The target was the glycine cleavage system H protein from rosids.

Target sequence: MMWASRAASCLRISVFHRGFSTVLKDLKYADSHEWVKVNGKAATIGITDHAQDHLGDVVYVELPEVGAAVKQGDSFGAVESVKATSDVNSPVSGKVVEVNEKLSNTPALVNSSPYEDGWIIKVEMNDSGELKNLMDSEVYSKFCEEEDSKH

Starting minibinder: GAIELVIIRIDEDGEVLSRFIMRASEEEARRLRSYDDRMDYIRDRVRERFPDYFDEIDERLEEARRRRERKYRYRFYRGGELIIVFFRIR

Folding the sequences together gives this model.
Amino acid sequence: MMWASRAASCLRISVFHRGFSTVLKDLKYADSHEWVKVNGKAATIGITDHAQDHLGDVVYVELPEVGAAVKQGDSFGAVESVKATSDVNSPVSGKVVEVNEKLSNTPALVNSSPYEDGWIIKVEMNDSGELKNLMDSEVYSKFCEEEDSKH
Amino acid sequence: GAIELVIIRIDEDGEVLSRFIMRASEEEARRLRSYDDRMDYIRDRVRERFPDYFDEIDERLEEARRRRERKYRYRFYRGGELIIVFFRIR
Repeated sequence: MMWASRAASCLRISVFHRGFSTVLKDLKYADSHEWVKVNGKAATIGITDHAQDHLGDVVYVELPEVGAAVKQGDSFGAVESVKATSDVNSPVSGKVVEVNEKLSNTPALVNSSPYEDGWIIKVEMNDSGELKNLMDSEVYSKFCEEEDSKH
Repeated sequence: GAIELVIIRIDEDGEVLSRFIMRASEEEARRLRSYDDRMDYIRDRVRERFPDYFDEIDERLEEARRRRERKYRYRFYRGGELIIVFFRIR
């Protein structure tokens, strides 16, 4: 009986759904809770489901200008929520080639769609070797568990 | 943009009452050549648009001016509202 095609698509959704947050298998993660999706030299960047859940309702996203230089570990913007303000750090170095202009009017996309419509910037990387400094999904999931258990 | 001002009012239940976002055009920014001119522009927009909150916001604008800050974030409570303020000048 073949409903297997739906099972195959389910295998791409999430490998690590633990507690109250989702971690995607094909991304790299910073310990400041940013994700990066790599396609060649291009990197799409946002904050994780874990990060948006801990921030609460996002009301404003500070976006950089297109053309700005970013450096791994340095802040390029910020997320303002009803609870707090959080810097957003770049997981990679390079040049900002696109910003998600939808976040100007609809910052809640960071909450409702952190890995899809809630992306923040796209960067043309100047050093893809920096990716080895980032966590894969399995390591990031354990990092989040450890961080949350310190309560 | 050379000048950006954001003011967001949030009620006691966490609901956004208003979102004010102003970005000066490159033409306006060209006429406002100094840091102090650009800060005066921001202050005038706050006075015009948010007269009830002006005194509290202006205290922070003057603090930022004394320190020559080109980017400033600040939040405060007034009358049960949370007010989020951000500005940036280049």

All structures and effects on binding described here came from computation, not from measurement.

The first mutant of the binder, Val6→Ile/Ile10→Trp/Gly14→Trp/Arg90→Tyr, was predicted to destabilize the complex severely. In the starting design, Val6 and Ile10 on the first strand lay against the target, the former on Tyr60 and the latter on Val59 and Val82. In the binder's loops, Gly14 grazed target Val82 and Arg90 paired with target Glu65. The mutant could not be placed reliably, so crowding by the tryptophans was only a plausible cause. The starting design remained the template.

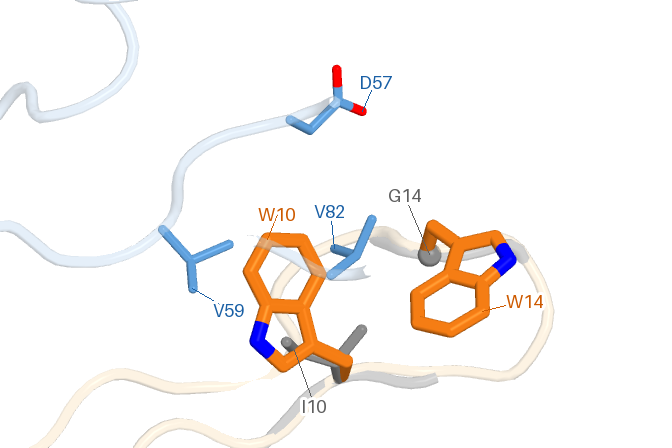
Ile10→Trp/Gly14→Trp laid onto the template's pose near target Asp57, Val59 and Val82, with old side chains gray, new ones orange and target residues blue. Each close-up shows one of several predicted models, with close polar atoms joined by dashes; the text follows the consensus of the predictions, so the two can differ.

Ile8→Trp/Val16→Ile/Leu82→Met/Arg88→His was also far less likely to bind, by the model. The template's Ile8 covered target Val59 and Tyr60, and its Val16 leaned on the same valine. Arg88, on the fourth strand, formed a salt bridge with target Glu62 and a hydrogen bond to the Leu63 backbone. No dependable pose emerged, perhaps because tryptophan overfilled the site or histidine lacked arginine's reach and charge.

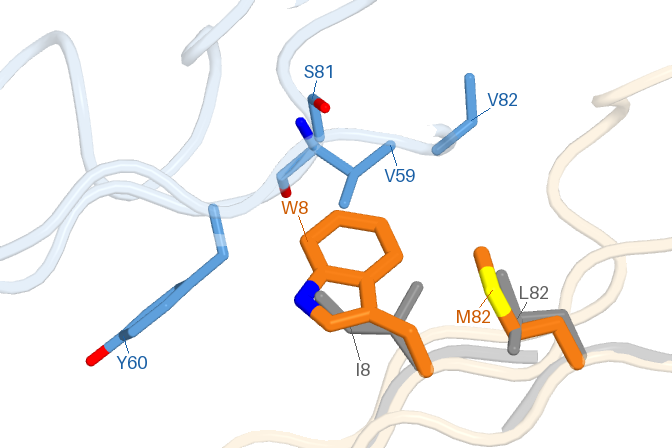
Ile8→Trp/Leu82→Met superimposed on the template's pose, with target Val59, Tyr60, Ser81 and Val82.

With Ile8→Val/Arg75→Tyr/Leu82→Met/Phe86→Ile, the modelled interface deteriorated sharply. Arg75, on the binder's third strand, had paired with target Glu80 and hydrogen-bonded to the backbone of Ser81 and Val82, a network tyrosine would struggle to reproduce. Binder Phe86 had rested on target Tyr60 and Glu62. The mutant's placement was uncertain, and no single mutation could be blamed.

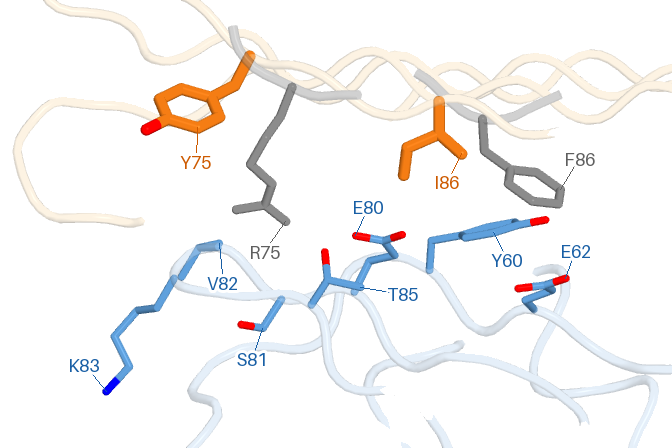
Arg75→Tyr/Phe86→Ile with target Tyr60, Glu62, Glu80, Ser81 and Val82.

Val6→Ala/Phe20→Tyr/Leu32→Ile/Arg78→Lys outperformed the template in silico and replaced it. Only position 6 touched the target consistently, and alanine kept valine's contact with Tyr60. Elsewhere, binder Arg23 gained a hydrogen bond to target Ser104, while binder Glu4 and Arg19 lost theirs to target Tyr60 and the Ser104 backbone, respectively. The smaller side chain may have let the sheet settle differently, although the other mutations could have contributed.

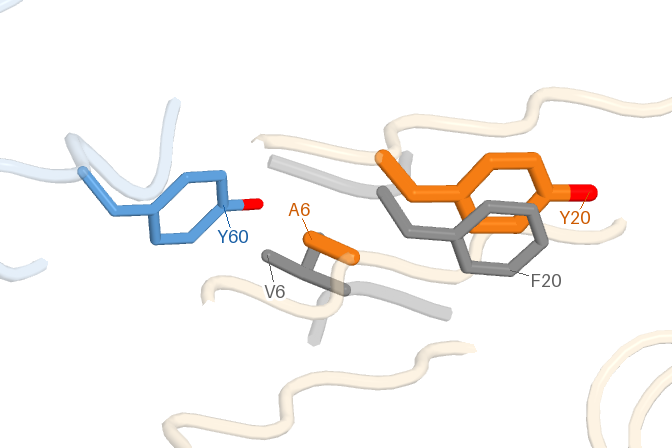
Val6→Ala/Phe20→Tyr shown with target Tyr60.

Gly1→Ser/Arg19→Gly/Arg23→Lys/Asp58→Asn was expected to hurt binding badly. Arg19, on the second strand, had hydrogen-bonded to the backbone of target Val59 and lain against Pro107, and glycine did neither. Lys23 only brushed target Glu101 and Ser104, which arginine had engaged directly, while Ser1 preserved a backbone hydrogen bond to target Glu65. Glycine, a poor strand former, may also have loosened the sheet.

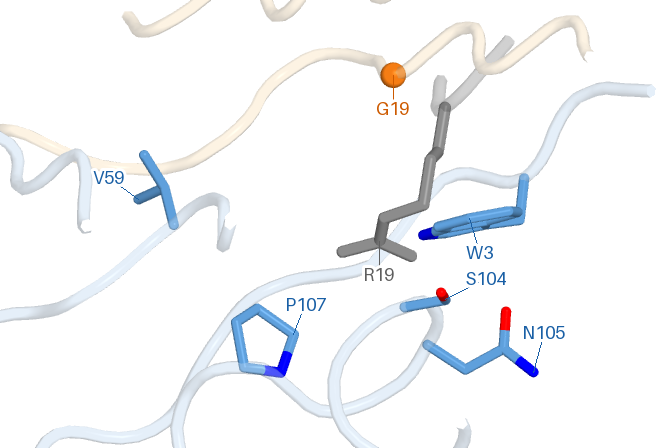
Arg19→Gly near target Val59, Ser104, Asn105 and Pro107.

Gly1→Ser/Arg23→Lys/Asp58→Asn/Tyr72→Gln was predicted to stabilize the complex and became the template. Lys23 held the salt bridge to target Glu101 but not the bond to Ser104, Ser1 only grazed target Glu65, and positions 58 and 72 stayed off the interface. Binder Arg73 picked up target Ala78 as binder Ile8 left target Val59, none of which clearly explained the gain. Because the mutations shared with the previous mutant were tolerated here, Arg19→Gly was the likely cause of that decline, though Tyr72→Gln also differed.

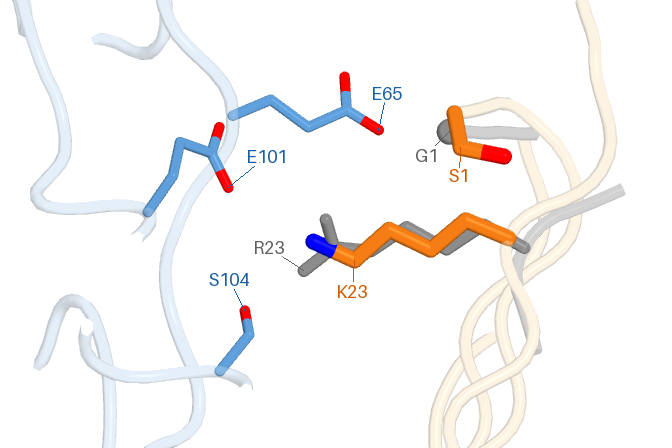
Arg23→Lys/Gly1→Ser with target Glu65, Glu101 and Ser104.

Ile8→Phe/Lys71→Gln/Arg75→Asp/Arg90→Gly underperformed this template by a wide margin in silico. Binder Lys71 and Arg75 had formed salt bridges with target Glu62 and Glu80, respectively. No trustworthy complex was obtained, but stripping positive charge from a face that met acidic residues, and adding a carboxylate opposite Glu80, probably worked against it.

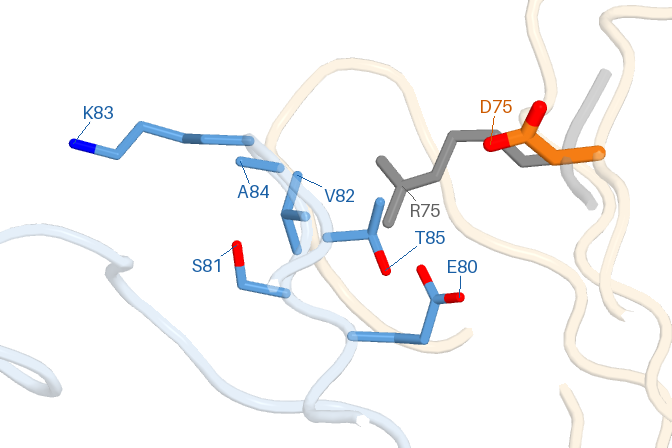
Arg75→Asp laid onto the template's pose beside target Glu80 through Thr85.

The model made Ile8→Val/Arg19→Gln/Arg75→Tyr/Leu82→Phe much less likely to bind. Both arginines had gripped the target's main chain, Arg19 at Val59 and Arg75 at Ser81, Val82 and Ala84. Guanidinium groups suit exposed backbone carbonyls, and their removal might explain why the mutant found no convincing orientation, though altered packing at binder positions 8 and 82 could not be excluded.

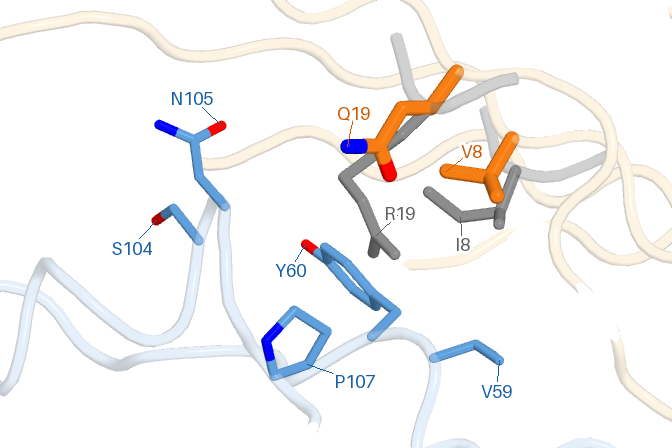
Arg19→Gln/Ile8→Val overlaid on the template's pose near target Val59, Tyr60, Asn105 and Pro107.

A large destabilization was predicted for Arg19→Tyr/Arg73→Val/Arg75→Lys/Ile84→Ser. The template's Arg73 sat among target Glu62, Glu80 and Asp87, pairing with each, and its Ile84 lay against that same Glu80. Valine offered the acidic cluster no countercharge, and lysine at 75 kept the charge but had less hydrogen-bonding capacity. Without a reliable pose, these remained chemical inferences.

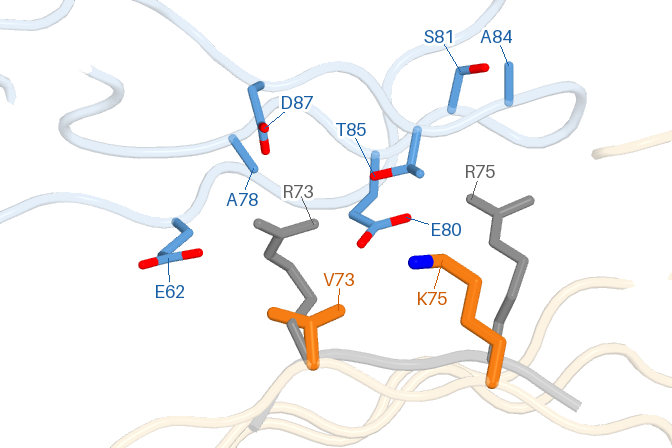
Arg75→Lys/Arg73→Val placed on the template's pose with target Glu62, Glu80, Thr85 and Asp87.

Lys71→Asn alone was expected to hurt binding. The lysine had reached from the third strand to lie along target Glu62 and form a salt bridge, whereas the short, neutral asparagine made no lasting contact. A new contact between binder Arg73 and target Thr85 apparently did not make up for the lost ion pair.

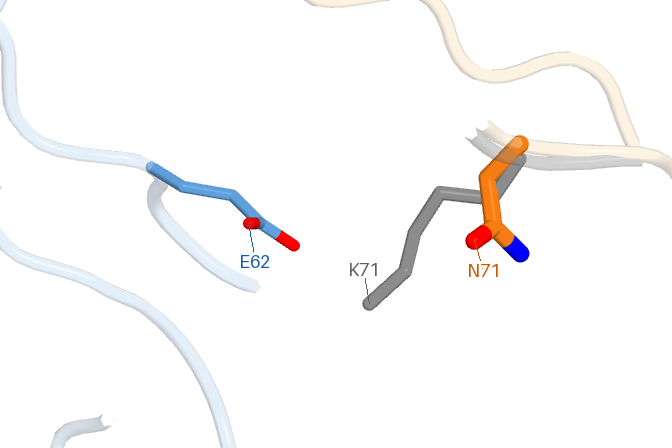
Lys71→Asn opposite target Glu62.

The modelled interface improved with Phe86→His, which was carried forward. On the fourth strand, histidine kept a ring against target Tyr60 but exchanged the contact with Glu62 for packing and a hydrogen bond with Glu80. A polar ring probably suited this border between aromatic and acidic surface. Binder Ile8 regained target Val59, and binder Ile21 reached target Ser104. Binder Arg73 shifted onto target Thr85, giving up its Glu62 salt bridge and its packing against Ala78 and Glu80.

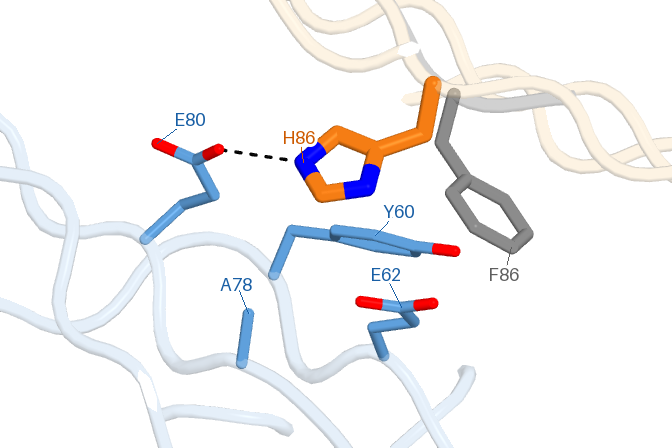
Phe86→His among target Tyr60, Glu62, Ala78 and Glu80.

Against the new template, Ile8→Trp/Arg19→Gln/Ile21→Trp/His86→Arg greatly underperformed in silico. Both isoleucines had touched target Tyr60, as had binder His86, so larger side chains now converged on one tyrosine while Arg19 was also lost. Crowding was a reasonable guess, but the complex was too uncertain to show it.

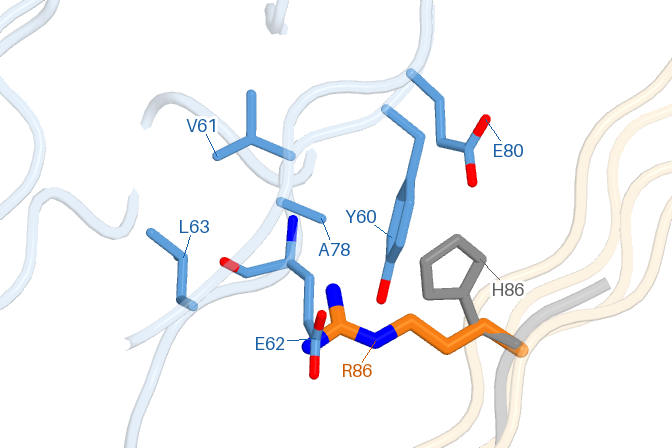
His86→Arg laid onto the template's pose near target Tyr60, Glu62 and Glu80.

Ala6→Tyr was predicted to destabilize the complex. The tyrosine still met target Tyr60, but binder Ile21 lost that residue, and binder Ile8 and Ser1 lost their holds on target Val59 and Glu65, respectively. The bulky ring seemed to displace its neighbours, at a cost that gains such as a restored salt bridge from binder Arg73 to target Glu62 did not repay.

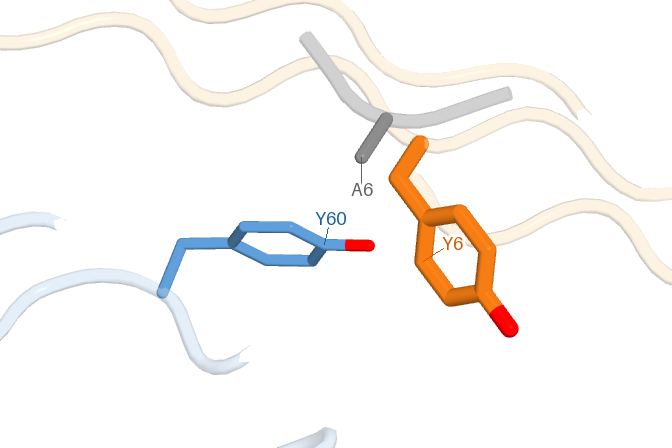
Ala6→Tyr beside target Tyr60.

Glu4→Arg/Ile8→Met/Lys23→Met/Arg75→Glu made binding far less likely, by the model. Binder Glu4 had sat near the like charge of target Glu65, so arginine there might have been useful alone. However, the mutant also removed the lysine paired with target Glu101 and reversed the charge facing target Glu80. It had no well-defined pose, and any benefit at position 4 was hidden.

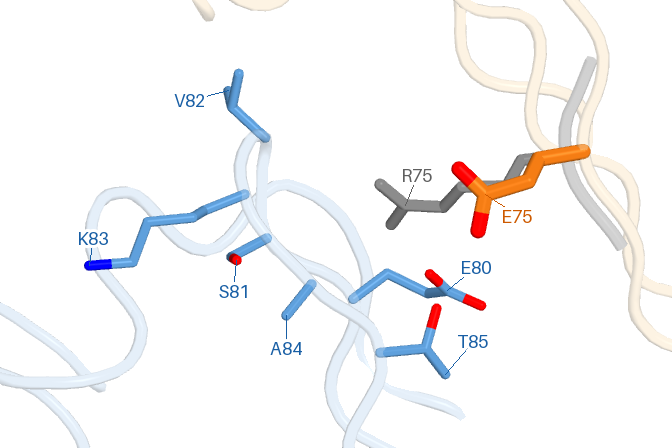
Arg75→Glu superimposed on the template's pose beside target Glu80 through Thr85.

Ile10→Val performed about level with the template in silico and was not adopted. Isoleucine had spanned target Val59 and Val82, whereas valine only skimmed Val82, and binder Lys23 lost its salt bridge to target Glu101. The contacts did not explain why these losses cost so little.

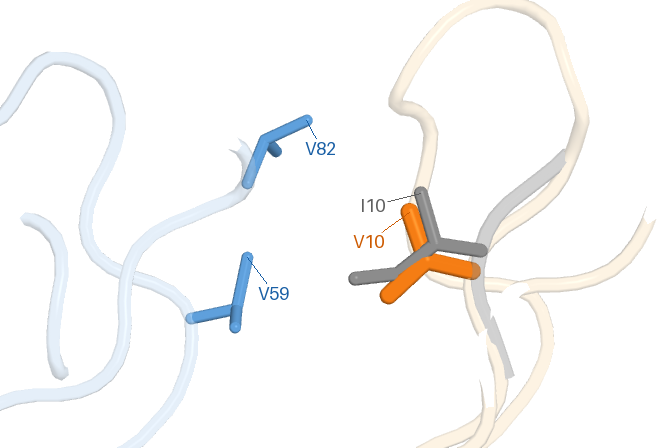
Ile10→Val with target Val59 and Val82.

The modelled interface deteriorated with Ile10→Met. Methionine retained contact with target Val59 and Val82, but binder Arg75 lost its hydrogen bond to the Val82 backbone, even as binder Arg19 and Arg90 gained polar contacts with target Ser104 and Glu65. Since valine had been tolerated, this strand position may have favored a compact, β-branched residue over a long, flexible one.

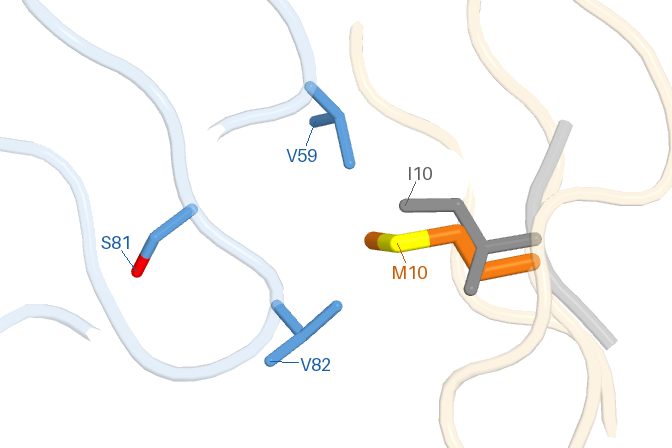
Ile10→Met near target Val59, Ser81 and Val82.

Ala6→Val, a return to the starting residue, was expected to hurt binding. Valine still touched target Tyr60, but binder Ile21 and Lys23 let go of target Ser104 and Glu101, while binder Arg19 and Arg73 picked up the target's Ser104 backbone and Ala78. This mutant isolated position 6 and, together with the tyrosine result, suggested that alanine's small size was an advantage.

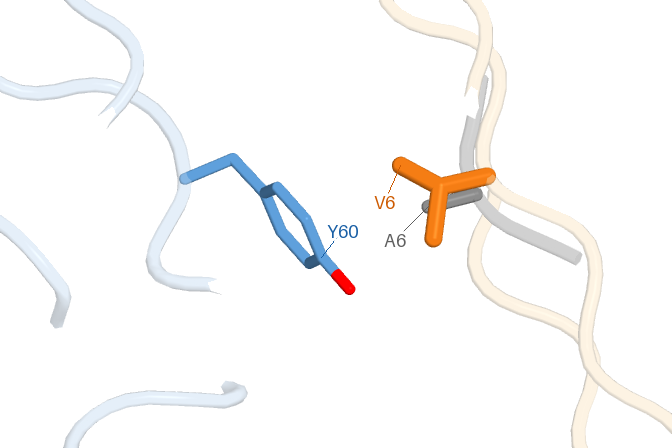
Ala6→Val next to target Tyr60.

Val16→Trp was predicted to destabilize the complex greatly. Valine had tucked against target Val59 from a binder loop, whereas tryptophan made no persistent contact, and the only gain was a hydrogen bond from binder Arg19 to the target's Ser104 backbone. The indole presumably did not fit, though the lost contact hardly explained so large an effect.

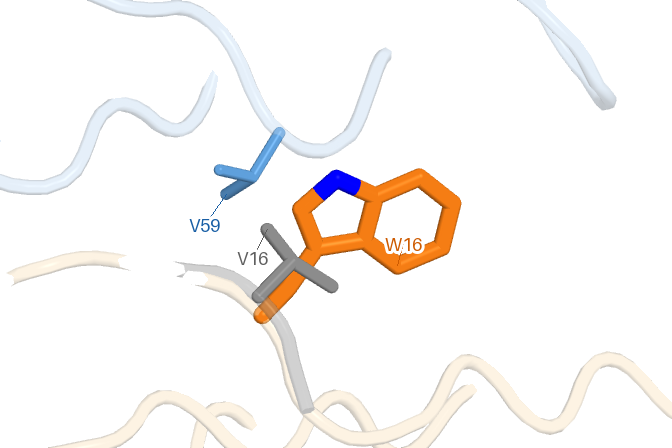
Val16→Trp shown with target Val59.

The best design was the template established by Phe86→His, which far outperformed the starting binder in silico. In all, it carried Gly1→Ser/Val6→Ala/Phe20→Tyr/Arg23→Lys/Leu32→Ile/Asp58→Asn/Tyr72→Gln/Arg78→Lys/Phe86→His.

Final sequence: SAIELAIIRIDEDGEVLSRYIMKASEEEARRIRSYDDRMDYIRDRVRERFPDYFDEINERLEEARRRRERKQRYRFYKGGELIIVHFRIR

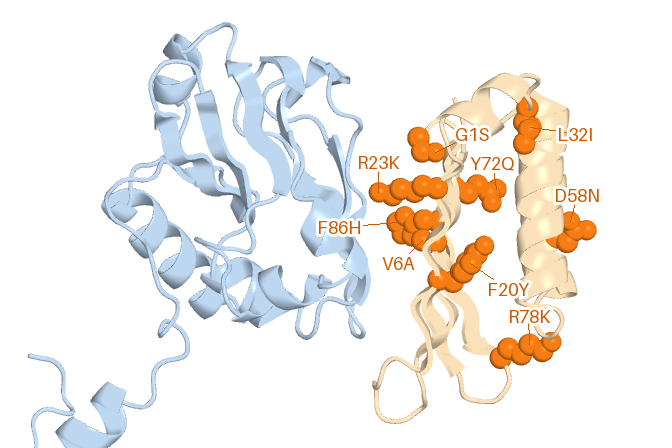
The whole final complex, with the target pale blue, the binder pale orange and side chains that differ from the start as orange spheres.

The predictions favored a binder sheet with compact hydrophobic residues over target Val59, Tyr60 and Val82: alanine at 6, isoleucine or valine at 10, and valine at 16, alongside the retained Ile8 and Ile21. Where target Tyr60 bordered Glu80, they preferred histidine to phenylalanine at binder position 86, probably because it could both pack and hydrogen-bond.

Around that patch, they favored long, positively charged side chains. Binder Lys71 and Arg88 met target Glu62, binder Arg73 met target Asp87, and binder Lys23 met target Glu101. Binder Arg75 engaged target Glu80 and the backbone just beyond it, and binder Arg19 held the backbone of target Val59. Of these basic residues, only Lys71 was tested alone, so the case for the others rested on contacts and combined mutations. The changes to avoid, by the model, were added bulk at binder positions 6 and 16, methionine at 10, and removing or reversing the positive charges that faced the target's acidic residues and exposed backbone.